Client: The target is a ferritin-like domain-containing protein from Hymenobacter: MNQQALKDLIKTALSALQSGGEVGAKATADALKAATNPDLRAALNQDIEVAKDWTKRIEAAIAEVGGVPSQDNKIVEAHYEVSKETQKEAETETVRDLGIISSAQLSLLYWVASFGTLREYAEAAGYTQTAQAMQQSLHEAKQADEQYTAIAKSILATK

The starting minibinder is: MSDVDEIRLQLATLFANASDLTEEQKERVGNSFAQAIAKVFGLSLEEARELFREAMDEVEELRS

Here is the predicted structure of the unmutated complex.
Amino acid sequence: MNQQALKDLIKTALSALQSGGEVGAKATADALKAATNPDLRAALNQDIEVAKDWTKRIEAAIAEVGGVPSQDNKIVEAHYEVSKETQKEAETETVRDLGIISSAQLSLLYWVASFGTLREYAEAAGYTQTAQAMQQSLHEAKQADEQYTAIAKSILATK
Amino acid sequence: MSDVDEIRLQLATLFANASDLTEEQKERVGNSFAQAIAKVFGLSLEEARELFREAMDEVEELRS
């Protein structure tokens, strides 16, 4: 294994995160339109703002590594296509809100894994700024996941 | 590059060293995304799970 292969993998991963972030931002905005629980709506709004920070960090990471190939994030696309169907099929507003939370938490596990992997790879490749940025985004993703858990528990406690 | 090849590479970058997820979380997100990929791209669930295994083999080869 060589450093160039590691650097190429990092570029591919950053490209996937850039594309996934674009897909995710649209999906979060659509989920906000469908959500009814006020705490959920607040969390989705917060995620929209945090995602702007992630976009900036990913752009800076792309600059540090010298550019990335273009790609569509097929994993995130597939996830959100299923999420849209689940939202449409929900029988009640409460079921729809819980489905939105479930979809958001699965997305956040994807982001946690991706940011964590990139942090480790960037550190090994000497991309120090990228590693620091991925660590910050990783922390934010874990916090958002905990927030969604609390909201889901609150919704379920009132049913 | 085919959709399948692209998905395999994206899986490799996602889970090659996902130390910040527990094994349960890896399994949960992996199963959910395999189901979504199978549905959207017209694969069997077993075919989608095979992409995970192939992705792990590719990452291991890069590390060696």

Where do they meet?

Consultant: On a mostly helical face of the target. The binder's first helix lies against target L9, T12, A13, K74 and I75. The following loop reaches target T117, R119 and K142, and the second helix covers target A78, H79, L106, L109 and Y110. The third helix just reaches the target's N-terminus. All structures and binding outcomes here are computer predictions, not measurements.

Client: What does A18I/F33I do, in the loop and second helix?

Consultant: It ranks worse than the start, which remains the incumbent. Binder F33 lies against target I75, H79 and Y110, whereas isoleucine keeps only I75. Binder I18 settles closer to target A113. Losing the ring's broad surface is a plausible cost, but the two edits are not separated.

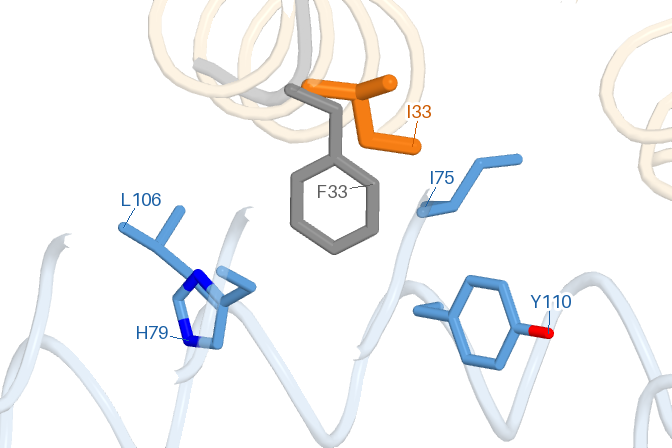
Binder F33->I beside target I75, H79, L106 and Y110, with the old side chain gray, the new one orange and target residues blue. In every panel, a dashed line is a polar contact in that particular model; the text follows the consensus of the predictions, so the two can differ.

Client: And F33Y alone?

Consultant: It is predicted to be tolerated, ranking about level, so the incumbent stays. Tyrosine meets the same target residues, I75, H79 and Y110, suggesting that the ring does the work and the hydroxyl adds little.

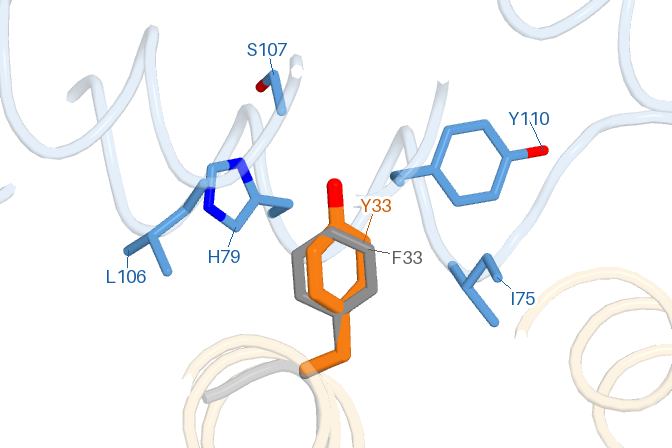
Binder F33->Y among target I75, H79, L106, S107 and Y110.

Client: What about L14->E/K39->A, one in each of the first two helices?

Consultant: Predicted affinity is lower, and neither edit is kept. Binder L14 nestles against target Y110, A113 and S114. Glutamate shifts toward target A13 and A16 and hydrogen-bonds to Y110, keeping the backbone bond to T117. Binder A39 gives up the lysine's salt bridge with target E85. Either a charge in a largely nonpolar patch or the missing ion pair could be responsible.

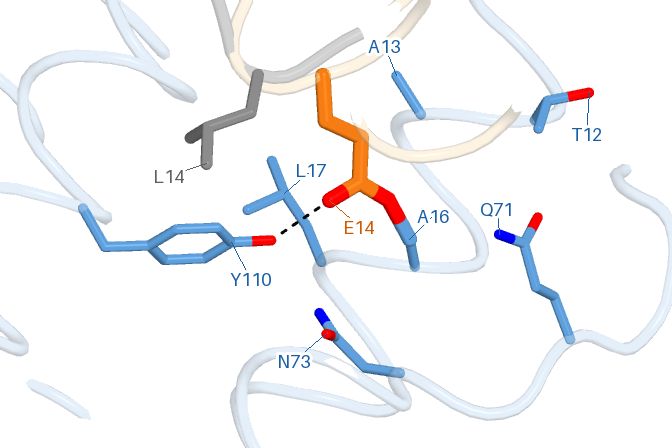
Binder L14->E with nearby target residues, including A13, A16, L17 and Y110.

Client: How does T13->A/F33->Y fare?

Consultant: It ranks better and becomes the incumbent. In the first helix, binder A13 keeps threonine's contacts with target L9 and A13 and adds T12. Binder Y33 now also touches target L106 and hydrogen-bonds to its backbone. Since tyrosine alone makes no clear difference, the gain probably comes from alanine or from the pairing. A small, helix-friendly side chain may let the helices sit more snugly.

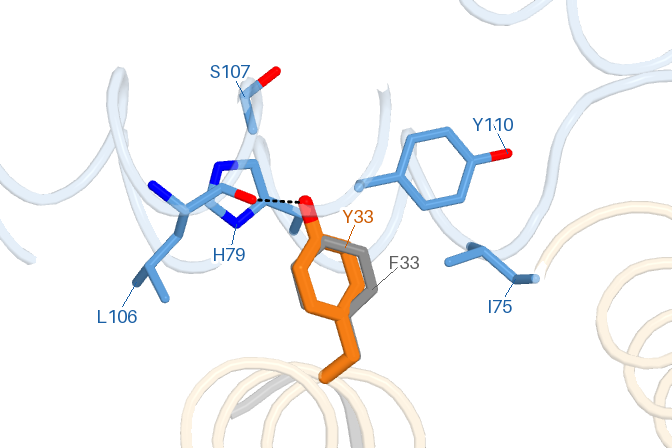
Binder F33->Y in the paired variant, near target I75, H79, L106 and Y110.

Client: What happens with L11->R/N17->A, in the first helix and loop?

Consultant: The calculation strongly disfavors it, so the incumbent stands. Binder L11 normally rests on target I75, and binder N17 makes a backbone hydrogen bond to target T117. The variant has no reliably predicted placement, so its contacts are unknown. Arginine may suit the greasy isoleucine poorly, or asparagine may help shape the loop.

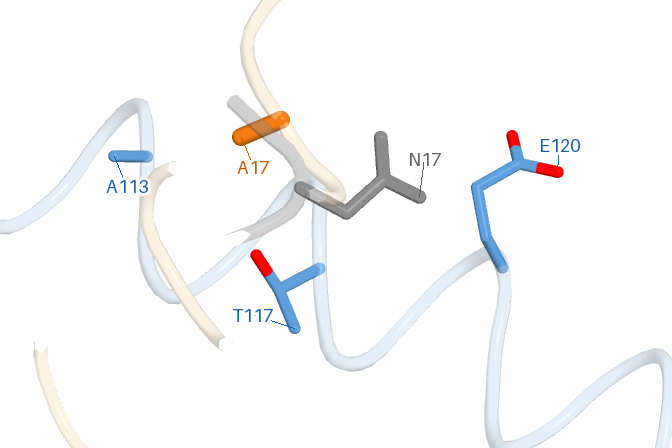
Binder N17->A with target A113, T117 and E120.

Client: And L9->M/R28->K, in the first and second helices?

Consultant: Predicted affinity is essentially unchanged, and the edits are not carried forward. Binder M9 only grazes target T12, which leucine contacts properly. Binder K28 settles on target L106, where arginine only brushes the surface. Both edits preserve the general chemistry, and their effects may be small or may cancel.

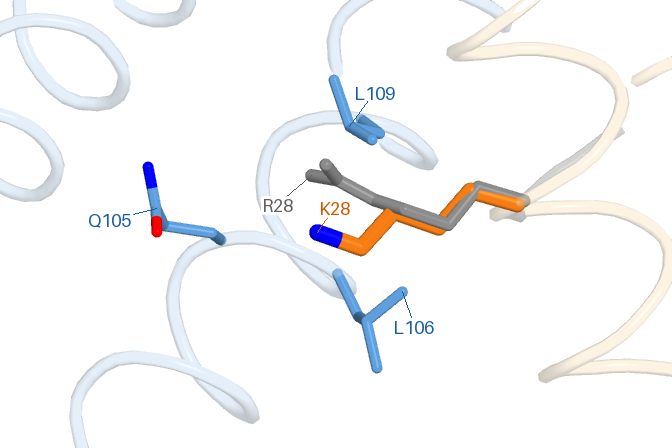
Binder R28->K near target Q105, L106 and L109.

Client: What does D3->Y do at the beginning of the first helix?

Consultant: It is predicted to be damaging, so aspartate stays. Tyrosine still lies against target K74 but cannot form aspartate's salt bridge with it. As this is a single edit, it gives fairly direct evidence that negative charge is useful here.

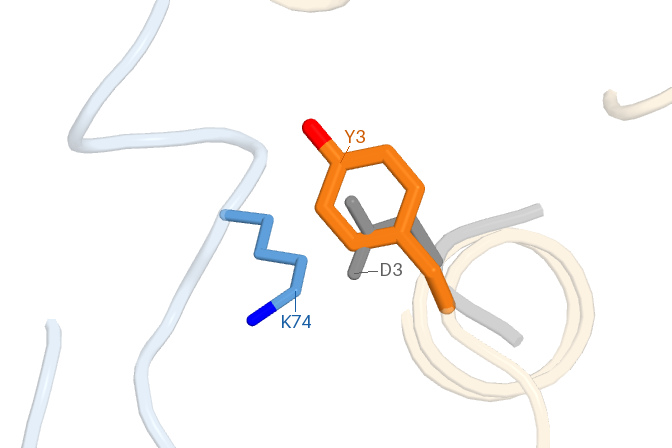
Binder D3->Y beside target K74.

Client: How about A12->I/Q25->M, again in the first two helices?

Consultant: That variant ranks worse and is set aside. Binder I12 gains contact with target L9 but loses alanine's backbone hydrogen bond to target Y121. Binder M25 touches target L109 just as glutamine does. Elsewhere, binder F15 and L62 lose contact with target A113 and L9, respectively. The branched isoleucine may disturb the fit, though methionine could share the blame.

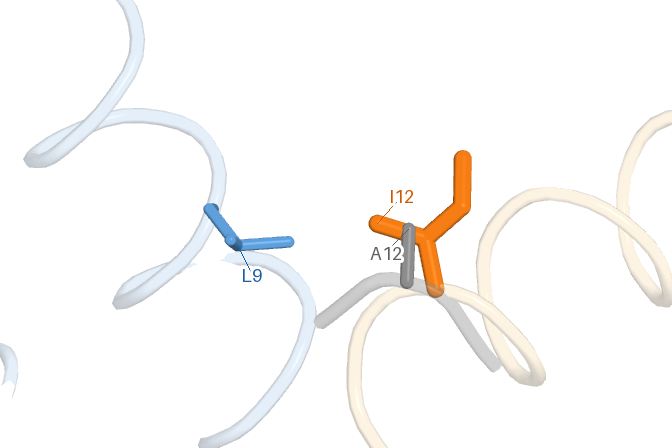
Binder A12->I beside target L9.

Client: And A18->P/Q25->E, in the loop and early second helix?

Consultant: The calculation favors it, and both edits enter the incumbent. The contacts do not really explain why. Binder P18 touches target A113 as alanine does, while binder E25 stays on target L109 but approaches the like-charged D145. Binder D20 trades its salt bridge with target K142 for a backbone hydrogen bond, and binder Y33 loses its bond to target L106. Proline might stiffen the loop in a useful shape, but that is conjecture.

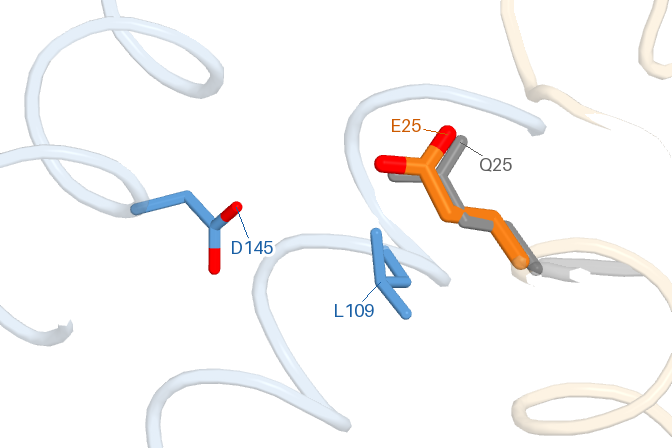
Binder Q25->E with target L109 and D145.

Client: What comes of Q10->D/A13->R, both in the first helix?

Consultant: Predicted affinity is far lower, and the incumbent is retained. Binder Q10 hydrogen-bonds to the target backbone at D72 and K74. The shorter aspartate loses those bonds and simply rests on target I75. Binder R13 still meets target T12 and A13 and adds a backbone bond to T117, but neighboring binder A12 loses its bond to target Y121. Both the missing amide and the added bulk could hurt.

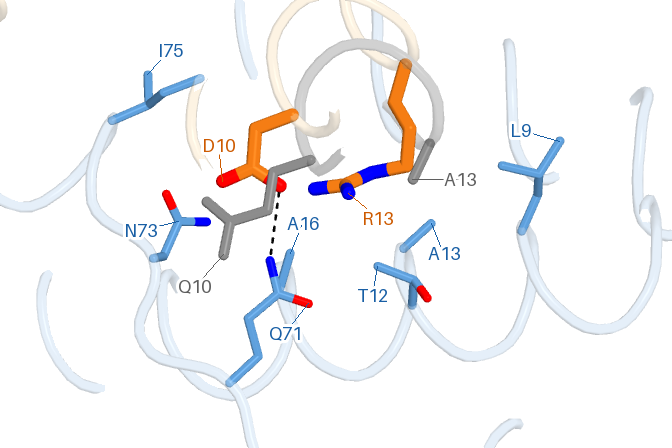
Binder Q10->D/A13->R among target L9, T12, A13, A16, Q71, N73 and I75.

Client: What about E6->W/L14->Y, on that same helix?

Consultant: It ranks far worse and is dropped. In the incumbent, binder E6 forms a salt bridge with target K74, and binder L14 fits among target A13, L17 and S114. No dependable bound arrangement emerges for the variant. Tryptophan cannot supply the charge and tyrosine may crowd the leucine's niche, but either explanation is an inference.

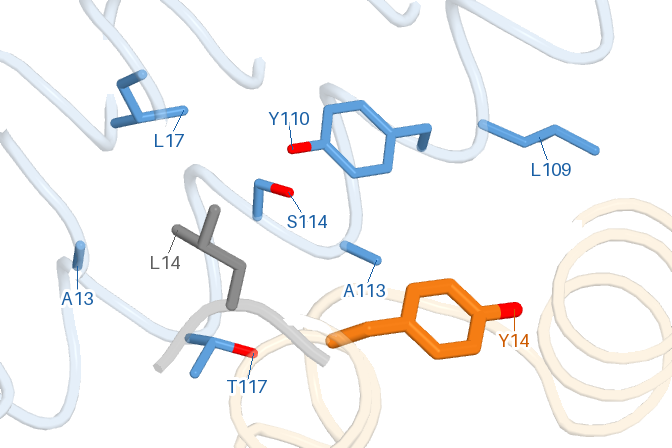
Binder L14->Y, superimposed on the earlier design's pose, near target A13, L17, Y110, A113, S114 and T117.

Client: How does L11->S/K39->Q compare?

Consultant: It is disfavored by the calculation, leaving the incumbent in place. Binder S11 scarcely reaches target I75, which leucine covers. Binder Q39 keeps a hydrogen bond to target E85 in place of the salt bridge. Each edit plausibly weakens an interaction, one nonpolar and one electrostatic.

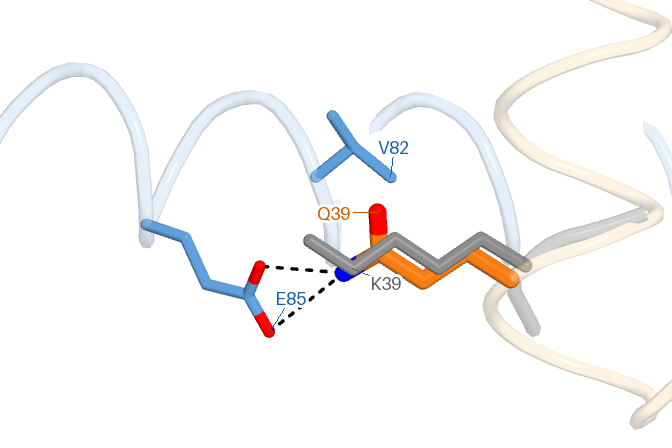
Binder K39->Q near target V82 and E85.

Client: And I37->L in the second helix?

Consultant: It ranks about the same, so isoleucine stays. Leucine makes fuller contact with target I75, where isoleucine only skims I75 and A78, and binder Y33 regains its bond to the backbone of target L106. Extra contacts do not necessarily raise predicted affinity.

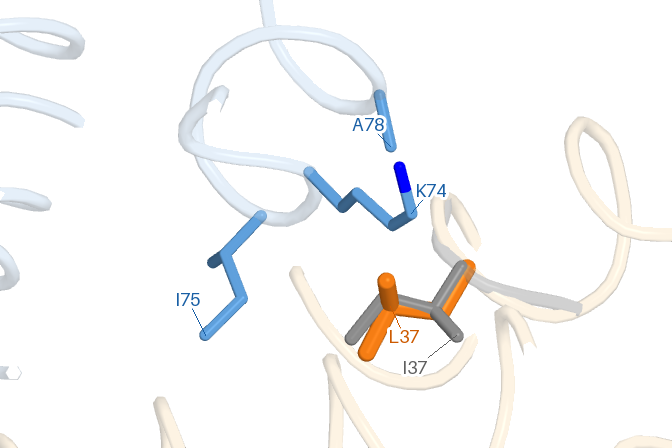
Binder I37->L beside target K74, I75 and A78.

Client: What does L9->F/L62->M do, in the first and third helices?

Consultant: The pair is predicted to be damaging and is not adopted. Binder F9 largely loses leucine's contact with target T12, while binder position 62 moves from target A5 to M1 and L9. Methionine at binder position 9 loosens the same contact in a tolerated variant, so that loss alone is an unconvincing explanation.

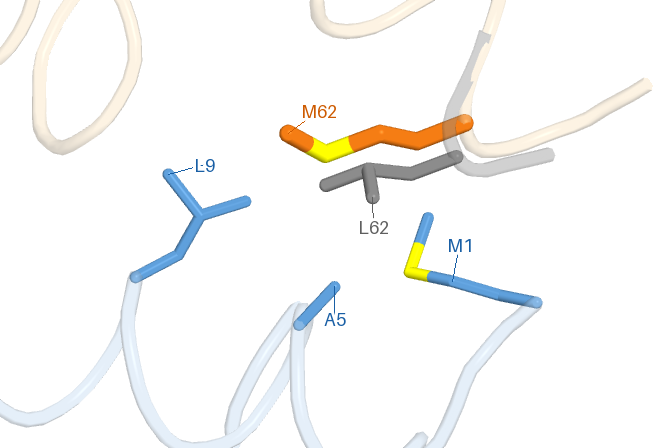
Binder L62->M with target M1, A5 and L9.

Client: What if Y33->F restores the original ring?

Consultant: Predicted affinity hardly moves, and the incumbent keeps tyrosine. Phenylalanine retains target I75, H79 and Y110 and also touches L106. This again suggests that the hydroxyl is dispensable, and points toward T13->A as the source of that earlier gain.

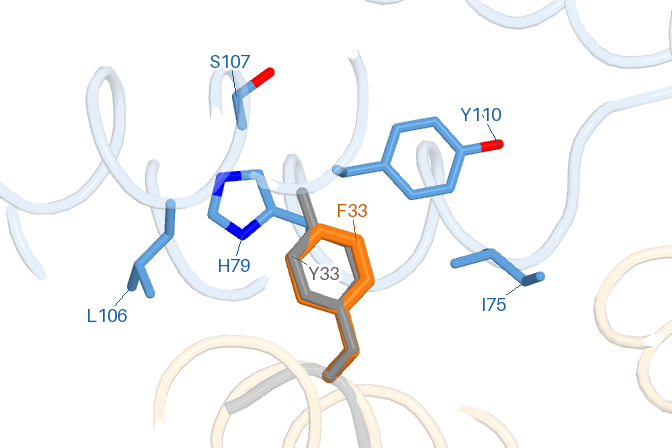
Binder Y33->F among target I75, H79, L106, S107 and Y110.

Client: And S32->W, next door in the second helix?

Consultant: It is predicted to be advantageous and joins the incumbent. Serine touches only target L106. Tryptophan keeps that contact, spreads over target H79 and V82, and hydrogen-bonds to H79. Binder Y33 also recovers its bond to the backbone of target L106. The indole seems well matched to this patch, offering both a broad nonpolar face and a hydrogen-bond donor.

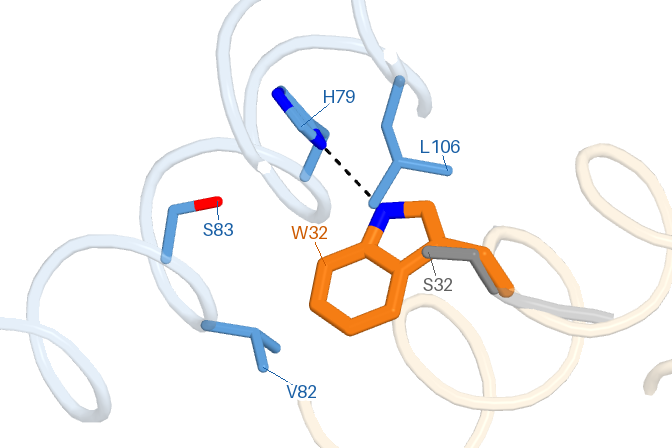
Binder S32->W with target H79, V82, S83 and L106.

Client: Which design comes out best overall?

Consultant: The one carrying T13->A/A18->P/Q25->E/S32->W/F33->Y, which ranks far better than the start and has a confidently predicted interface. Its sequence is: MSDVDEIRLQLAALFANPSDLTEEEKERVGNWYAQAIAKVFGLSLEEARELFREAMDEVEELRS

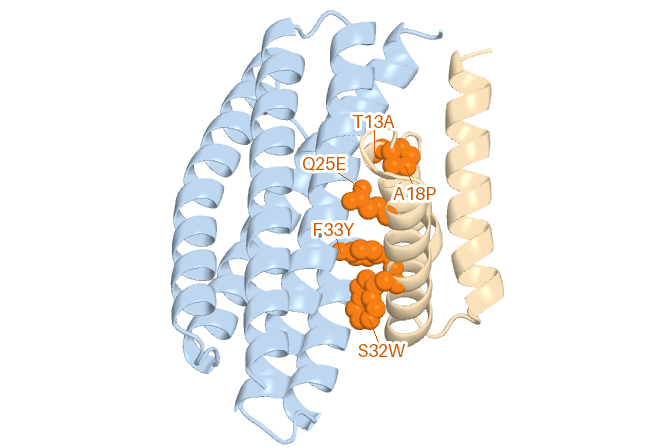
The whole final complex, with the target pale blue, the binder pale orange and side chains that differ from the start as orange spheres.

Client: So what does this target want from a binder?

Consultant: The predictions favor aromatic side chains on the binder's second helix: tryptophan at 32 against target H79, V82 and L106, and tyrosine or phenylalanine at 33 against target I75, H79 and Y110. On the first helix, they favor a small alanine at 13, leucines at 11 and 14 for nonpolar packing, and glutamine at 10 to reach the target backbone.

Around that core, they favor complementary charges, with binder D3 and E6 facing target K74 and binder K39 facing target E85. The preferred loop keeps binder N17 at target T117 and binder D20 at target R119, although D20 is never varied. Binder P18 and E25 are favored as a pair.

The calculation disfavors variants that remove the salt bridges to target K74 or E85, put polar or charged residues at binder 11 or 14, or add bulk at binder 12 through 14. Most of those warnings rest on paired edits, so the clearest single-position lessons are aspartate at binder 3 and tryptophan at binder 32.